User: A lone tyrosine marks the largely helical binding site on FliE, a flagellar hook-basal body protein from Pseudomonadota.

Target: MSSVDSLDSLMTQLRALADQAQGVKVPEKSPSGPDSFANTLKGMVDSVNNQQSQANTLQSDFAGGDKSVSLSQVMVASQKADLSFQTMLQVRNKLVSAYQDIMNIQA

Starting minibinder: SITLEDFKELVEYTVENKDKMEPKTAKLFVDILEFAAPVLIALAKKGGSVKEVAKEVQELLKKLRDAMNN

The two are predicted to dock like this:
């Protein structure tokens, strides 16, 4: 599952939270287990962390003179790590928006 | 759905794995958890359990903040 697919899943769960907080006629079915918010977010964080760690390792190996690592490999890994981090930033921003929706409805 | 159990699991995961996380990833994840806390409290107000949830959320946030400052 790519970081974008994880973001879409988390956004769906955050929207459902906002609907539940409204007290609207949203059925409280128990979608639990591996698709829970905690498990989805852990998977996303692990993926982001692994990509950051890989980019840092390649950078260190390149700077240390490892001839099997090219500058191009370092640049690509760094770009992938940056994109995955930006996806995680979107999760934080959407969580703030969900909170604002909950508070605005109750006003 | 975000539940108190989800929040607890995420806090414990962060505390246990912070040294294995890249610093900016850990900081962003903590920021996400700090914003999730008021969402949980708002949901608990609807469910009539706000005192218990707020207490546990505050204790978990303190645990998380203490771990990140060390």
């Amino acid at each position: 599952m790519s970081s974008v697919d994880s973001l879409d899943s988390l956004m769906t769960q955050l929207r459902a939270l906002a609907d539940q907080a409204q007290g609207v006629k949203v059925p409280e079915k128990s979608p639990s287990g591996p698709d829970s918010f905690a498990n989805t977010l852990k998977g996303m964080v692990d993926s982001v962390n692994n990509q950051q760690s890989q980019a840092n390792t390649l950078q260190s190996d390149f700077a240390g003179g490892d001839k099997s690592v090219s500058l191009s490999q370092v640049m690509v890994a760094s770009q992938k790590a940056d994109l995955s981090f930006q996806t995680m930033l979107q999760v934080r921003n959407k969580l703030v928006s969900a909170y604002q929706d909950i508070m605005n409805i109750q006003a | 759905s975000i539940t108190l159990e989800d929040f607890k699991e995420l806090v414990e995961y962060t505390v246990e794995n912070k040294d294995k996380m890249e610093p900016k990833t850990a900081k962003l994840f903590v920021d996400i958890l700090e914003f999730a806390a008021p969402v949980l409290i708002a949901l608990a107000k609807k469910g009539g359990s706000v005192k218990e949830v707020a207490k546990e959320v505050q204790e978990l946030l303190k645990k998380l903040r203490d771990a990140m400052n060390n």

How do they meet?

Advisor: The binder's second helix lies along target F85, M88, L95 and that tyrosine, Y99, while its first faces target F37 through D46. All structures and outcomes here are predictions, with no measured affinity behind them. Each round alters the parent, the best binder so far. Replacements are in the binder, and the residues they contact are the target's.

User: What does K46R do?

Advisor: It is computed to be neutral, so the parent stays. Both long, positive side chains hydrogen-bond to the A21 backbone from helix 2, though arginine loses Q22.

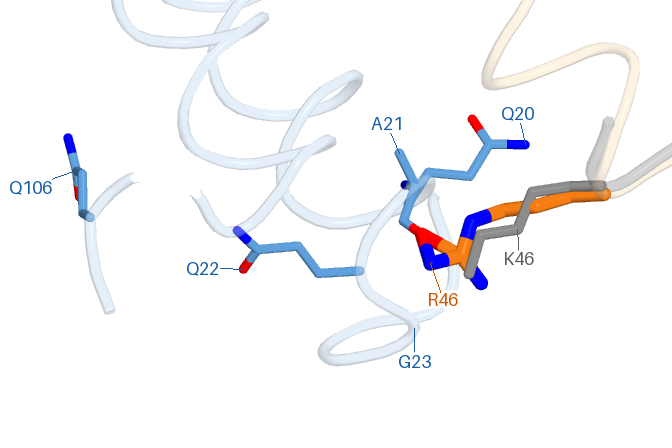
K46R near target A21 and Q22, with the old side chain gray, the new orange and target residues blue. The close-ups each come from a single predicted structure, whose polar contacts are dashed; the text goes by what most predictions agree on, which may be fewer bonds.

User: And I32V?

Advisor: The score hardly moves, and isoleucine stays. One carbon shorter, valine keeps M88 and R92 but loses V91, apparently a tolerable trim in helix 2.

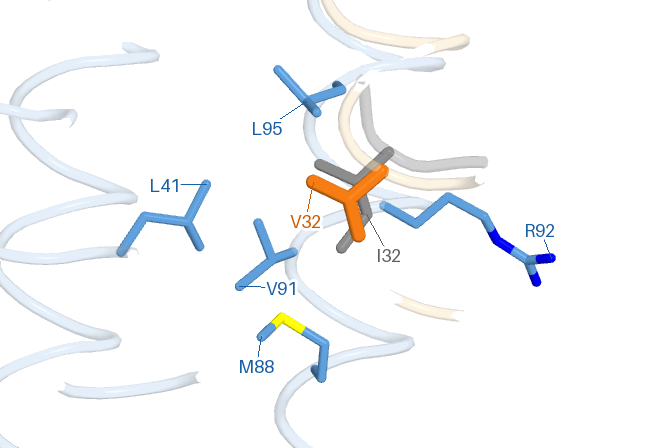
I32V beside target M88, V91 and R92.

User: What about D6E, F29L and I32S?

Advisor: They are predicted to destabilize the complex greatly, leaving no reliable pose, and are dropped. Binder D6 touched A38, F29 met L41, V45 and M88, and I32 met M88, V91 and R92. Polar serine may suit that greasy patch poorly, but no replacement is isolated.

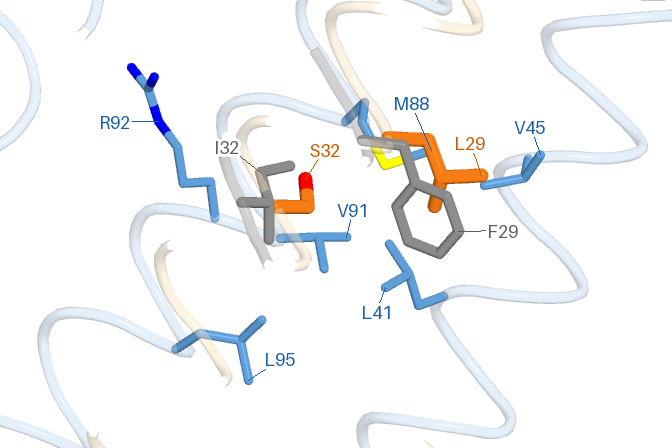
I32S and F29L among target L41, V45, M88 and V91.

User: I2R with Y13W?

Advisor: This pair is superior by the score and becomes the parent. In the opening loop, arginine trades L17 and F37 for a salt bridge with D8. In helix 1, tryptophan gives up tyrosine's hydrogen bond to D46 but spreads its broader ring over K42, V45 and D46. Either could be responsible.

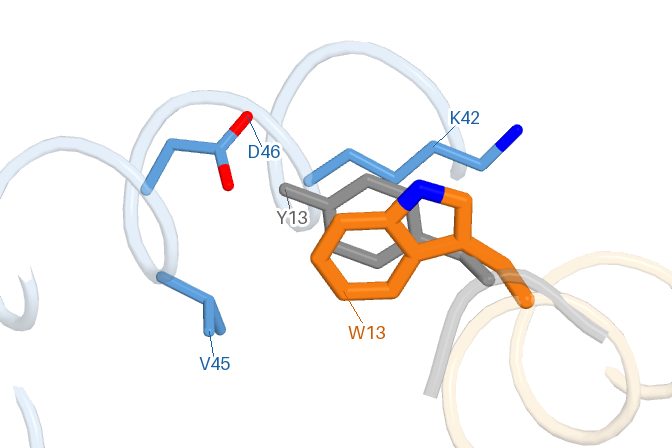
Y13W against target K42, V45 and D46.

User: How do M21G and I32M fare?

Advisor: They are computed to be strongly unfavorable and are discarded. With no trustworthy pose, the cause is uncertain. Glycine removes the loop side chain resting on V45 and N49, while flexible methionine replaces a branched one against M88, V91 and R92.

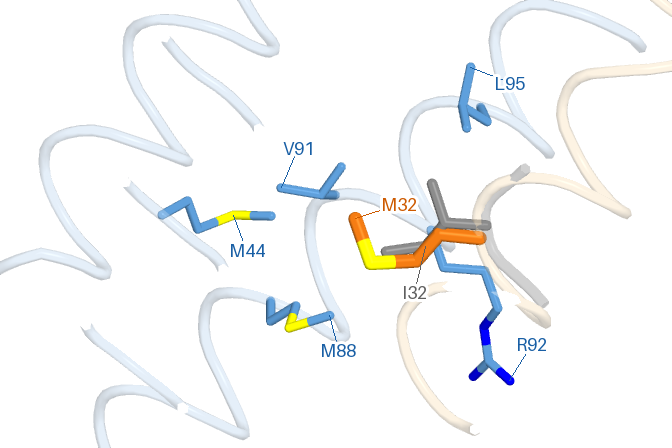
I32M, laid onto the earlier pose, near target M88, V91 and R92.

User: D6Y, M21V and L43I?

Advisor: The trio is far inferior by the score, and the parent stands. The old residues touched A38, V45 with N49, and L7 with I102, respectively; the new ones cannot be placed reliably. Both rounds that shorten binder M21 fare badly, suggesting its reach matters, though other replacements accompany it.

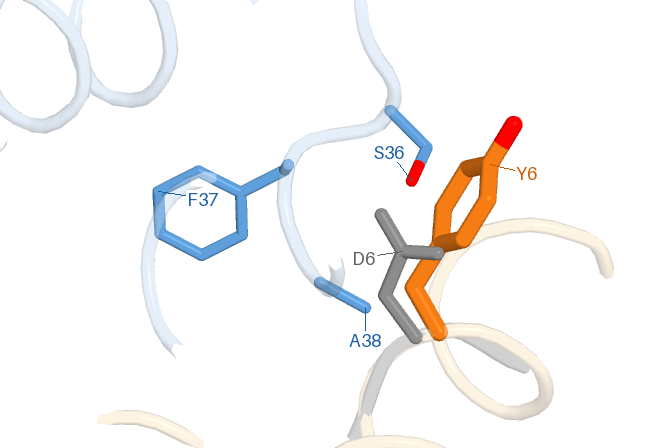
D6Y, laid onto the earlier pose, near target F37 and A38.

User: What comes of L28A and L43E?

Advisor: They are predicted to stabilize the complex and carry forward. In helix 2, alanine keeps F85 and M88 but loses L89, and glutamate keeps L7 but loses I102. Binder D6 gains F37, while binder W13 loses D46. These contacts do not readily explain the gain.

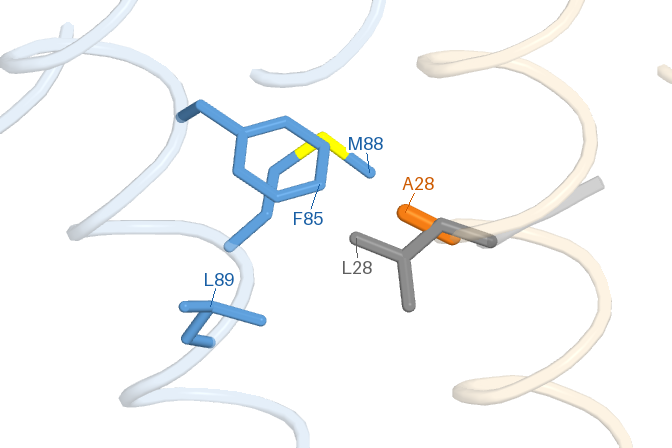
L28A beside target F85, M88 and L89.

User: A36I alone?

Advisor: It is computed to be unfavorable, so alanine stays. Isoleucine adds F37 to this helix 2 position's L95 contact. The extra packing does not explain the loss; perhaps the bulk fits awkwardly in this parent.

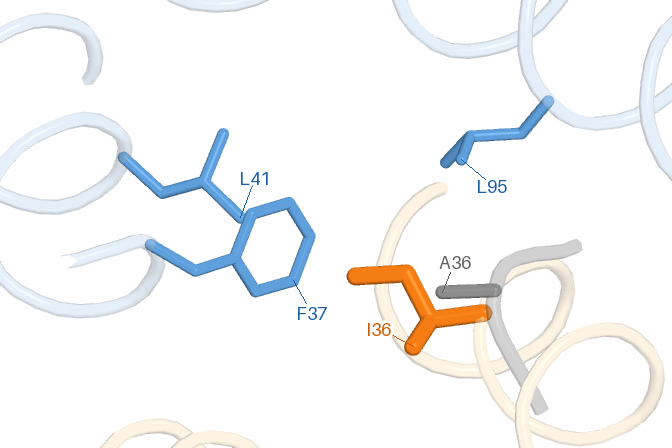
A36I among target F37, L41 and L95.

User: And F29L alone?

Advisor: Leucine is superior by the score and joins the parent. It keeps only V45, giving up L41 and M88, while binder W13 regains D46. A smaller hydrophobic side chain may let the helices settle better. It now seems an unlikely cause of round three's collapse.

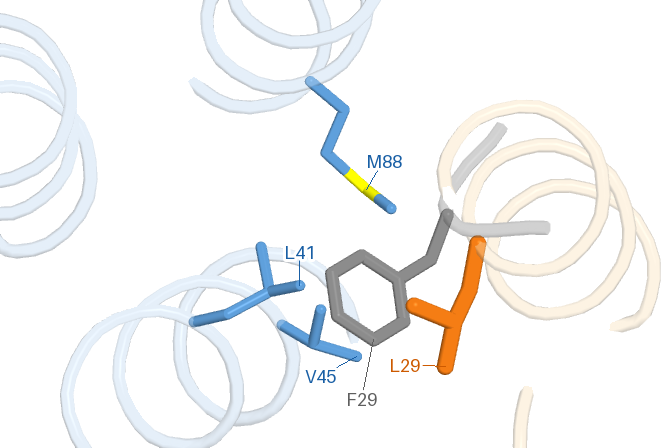
F29L near target L41, V45 and M88.

User: K20R with V39M?

Advisor: Predicted to destabilize the complex, they are left behind. Where lysine grazed N49, arginine makes a backbone hydrogen bond to it and a salt bridge with D46. Methionine adds A98 to L95 and Y99. However, binder A36 loses L95 and binder A42 loses I102, so the longer methionine may push helix 2 away.

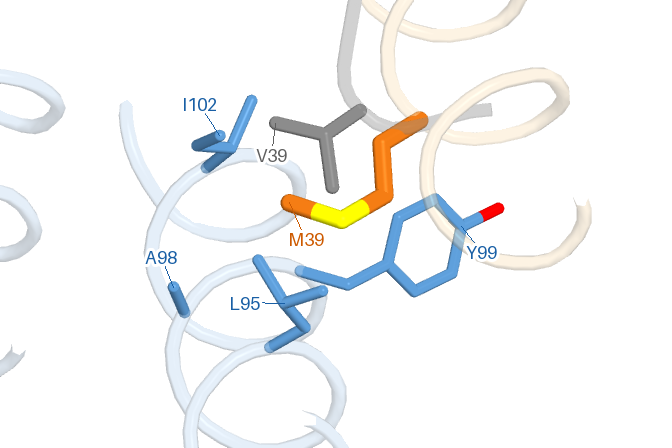
V39M near target L95, A98 and Y99.

User: F35V and V39I?

Advisor: The score is about level, and neither is kept. Valine 35 holds L95 and V96 but loses R92, while isoleucine 39 retains L95 and Y99. An aromatic ring seems dispensable at binder position 35.

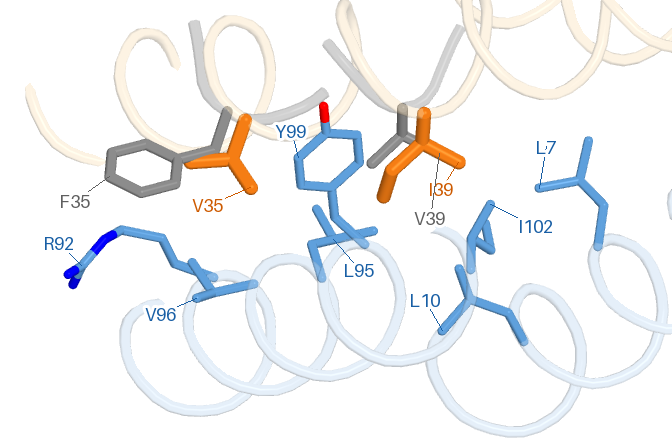
V39I and F35V along target L95, V96 and Y99.

User: What about R2I, E34K and V39I?

Advisor: They are inferior by the score and are not adopted. Isoleucine 2 reaches F37, where arginine only brushed D35. Position 34, previously without a steady partner, hydrogen-bonds to S6 and touches L7 and L10. Isoleucine 39 trades Y99 for A98 and I102. The pose shifts and binder M21 and E22 lose their hold on N49, which may outweigh the gains.

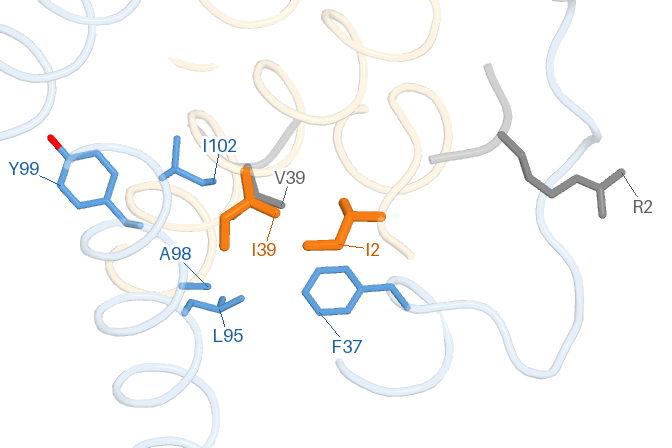
V39I and R2I near target F37, L95 and Y99, with the old binder laid onto the new pose.

User: D31S with V39I?

Advisor: This combination is computed to be unfavorable, so the parent remains. Serine grazes R92, where aspartate had no steady contact, and isoleucine adds I102. Binder D6 loses F37 and binder A36 loses L95. Removing a negative charge near target R92 might cost something, but that replacement is not isolated.

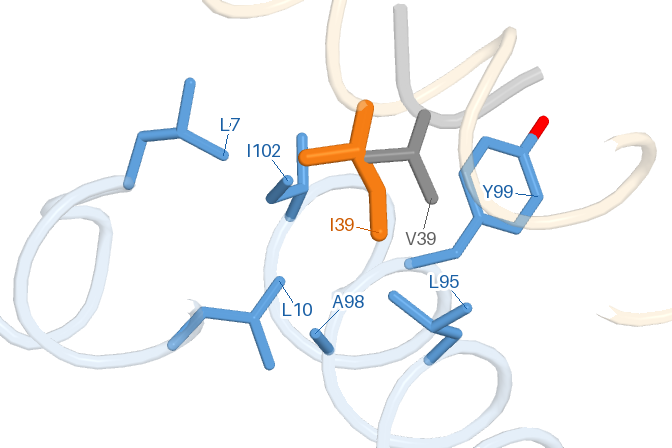
V39I near target L95, Y99 and I102.

User: R2I, E5K and V39I?

Advisor: Stability is predicted to be about unchanged, and the parent stays. Isoleucine 2 finds F37, isoleucine 39 adds L7, and position 5 in helix 1 has no steady partner with either charge. Binder A36 again loses L95, possibly offsetting the additions.

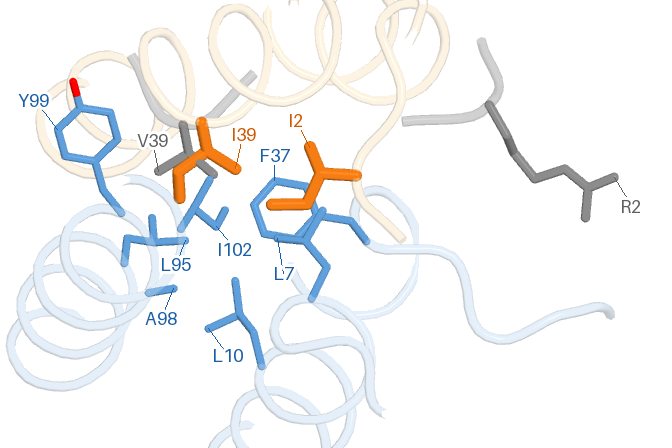
V39I and R2I near target L7, F37, L95 and Y99.

User: How about R2I, F35V and A36I?

Advisor: Together they are predicted to stabilize the complex, giving a new parent. Both isoleucines pack against F37, and position 36 keeps L95. Valine 35 retains L95 and V96 without R92, and binder D6 gains a hydrogen bond to the A38 backbone. A36I was unfavorable alone, so its value seems to depend on context, perhaps a smaller neighbor or the intervening F29L.

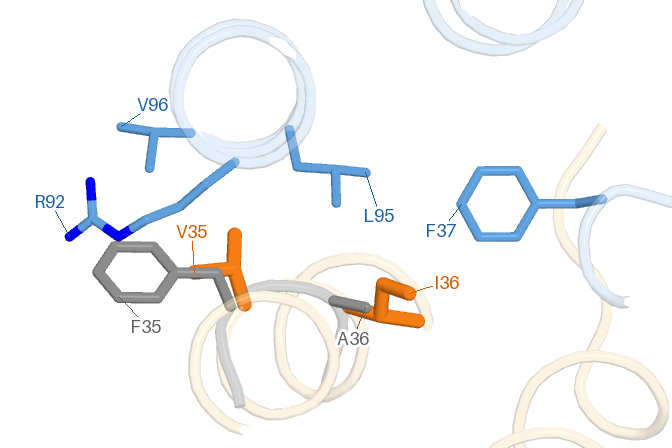
F35V and A36I among target F37, L95 and V96.

User: V39I with S49K?

Advisor: They are computed to be neutral and are not retained. Isoleucine adds L95 to Y99, but binder A42 loses Y99. Position 49, in helix 3, has no steady target contact before or after.

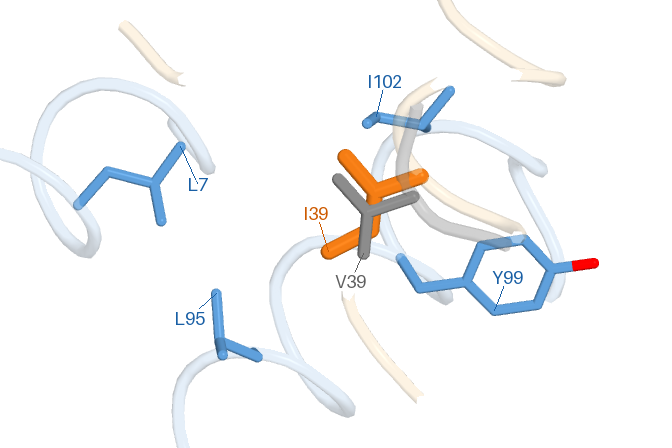
V39I beside target L95 and Y99.

User: E9S, W13Y and A42F?

Advisor: This set is inferior by the score, so the parent holds. Serine replaces the K42 salt bridge with a hydrogen bond and loses A38. Tyrosine keeps K42 and V45 and hydrogen-bonds to D46. Phenylalanine keeps I102 but trades Y99 for M103 and Q106. Weaker charge pairing or added bulk could be responsible.

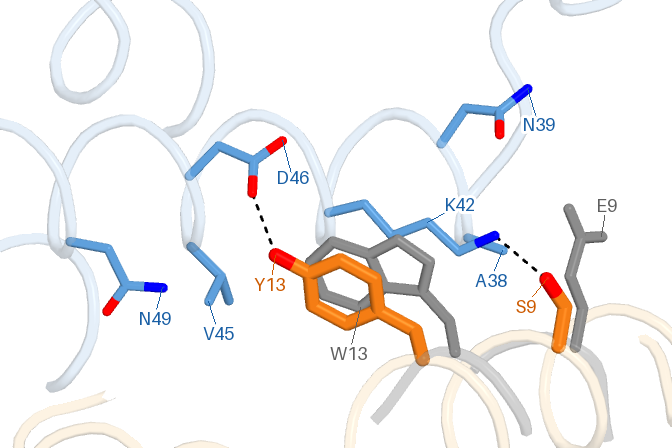
W13Y and E9S near target K42, V45 and D46.

User: Which design is best overall, and what does this target want?

Advisor: The round fifteen design is far superior to the start by the score, with a confidently predicted interface. It carries Y13W, L28A, F29L, F35V, A36I and L43E, with isoleucine restored at position 2.

Its sequence: SITLEDFKELVEWTVENKDKMEPKTAKALVDILEVIAPVLIAEAKKGGSVKEVAKEVQELLKKLRDAMNN

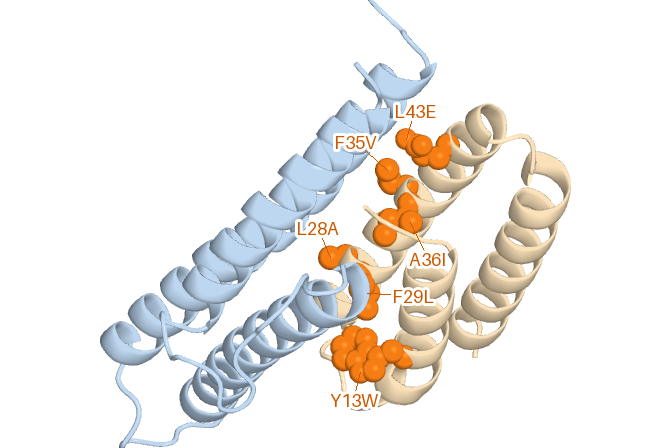
The whole final complex, target pale blue and binder pale orange, with side chains differing from the start as orange spheres.

The predictions favor a hydrophobic helix 2 face of modest side chains: binder A28 on target F85 and M88, L29 on V45, I32 on M88 and V91, V35 on L95 and V96, and V39 on Y99. Binder I2, L10 and I36 gather around target F37.

They also favor keeping binder E9 paired with target K42, broad W13 over target V45, and the loop's long M21 and polar E22 against target N49. Only leucine 29 is shown to help on its own.

Combinations that shorten binder M21, put serine or methionine at position 32, or enlarge position 42 are best avoided, and enlarging position 39 never accompanies a gain. Extra contacts alone do not ensure stronger predicted binding.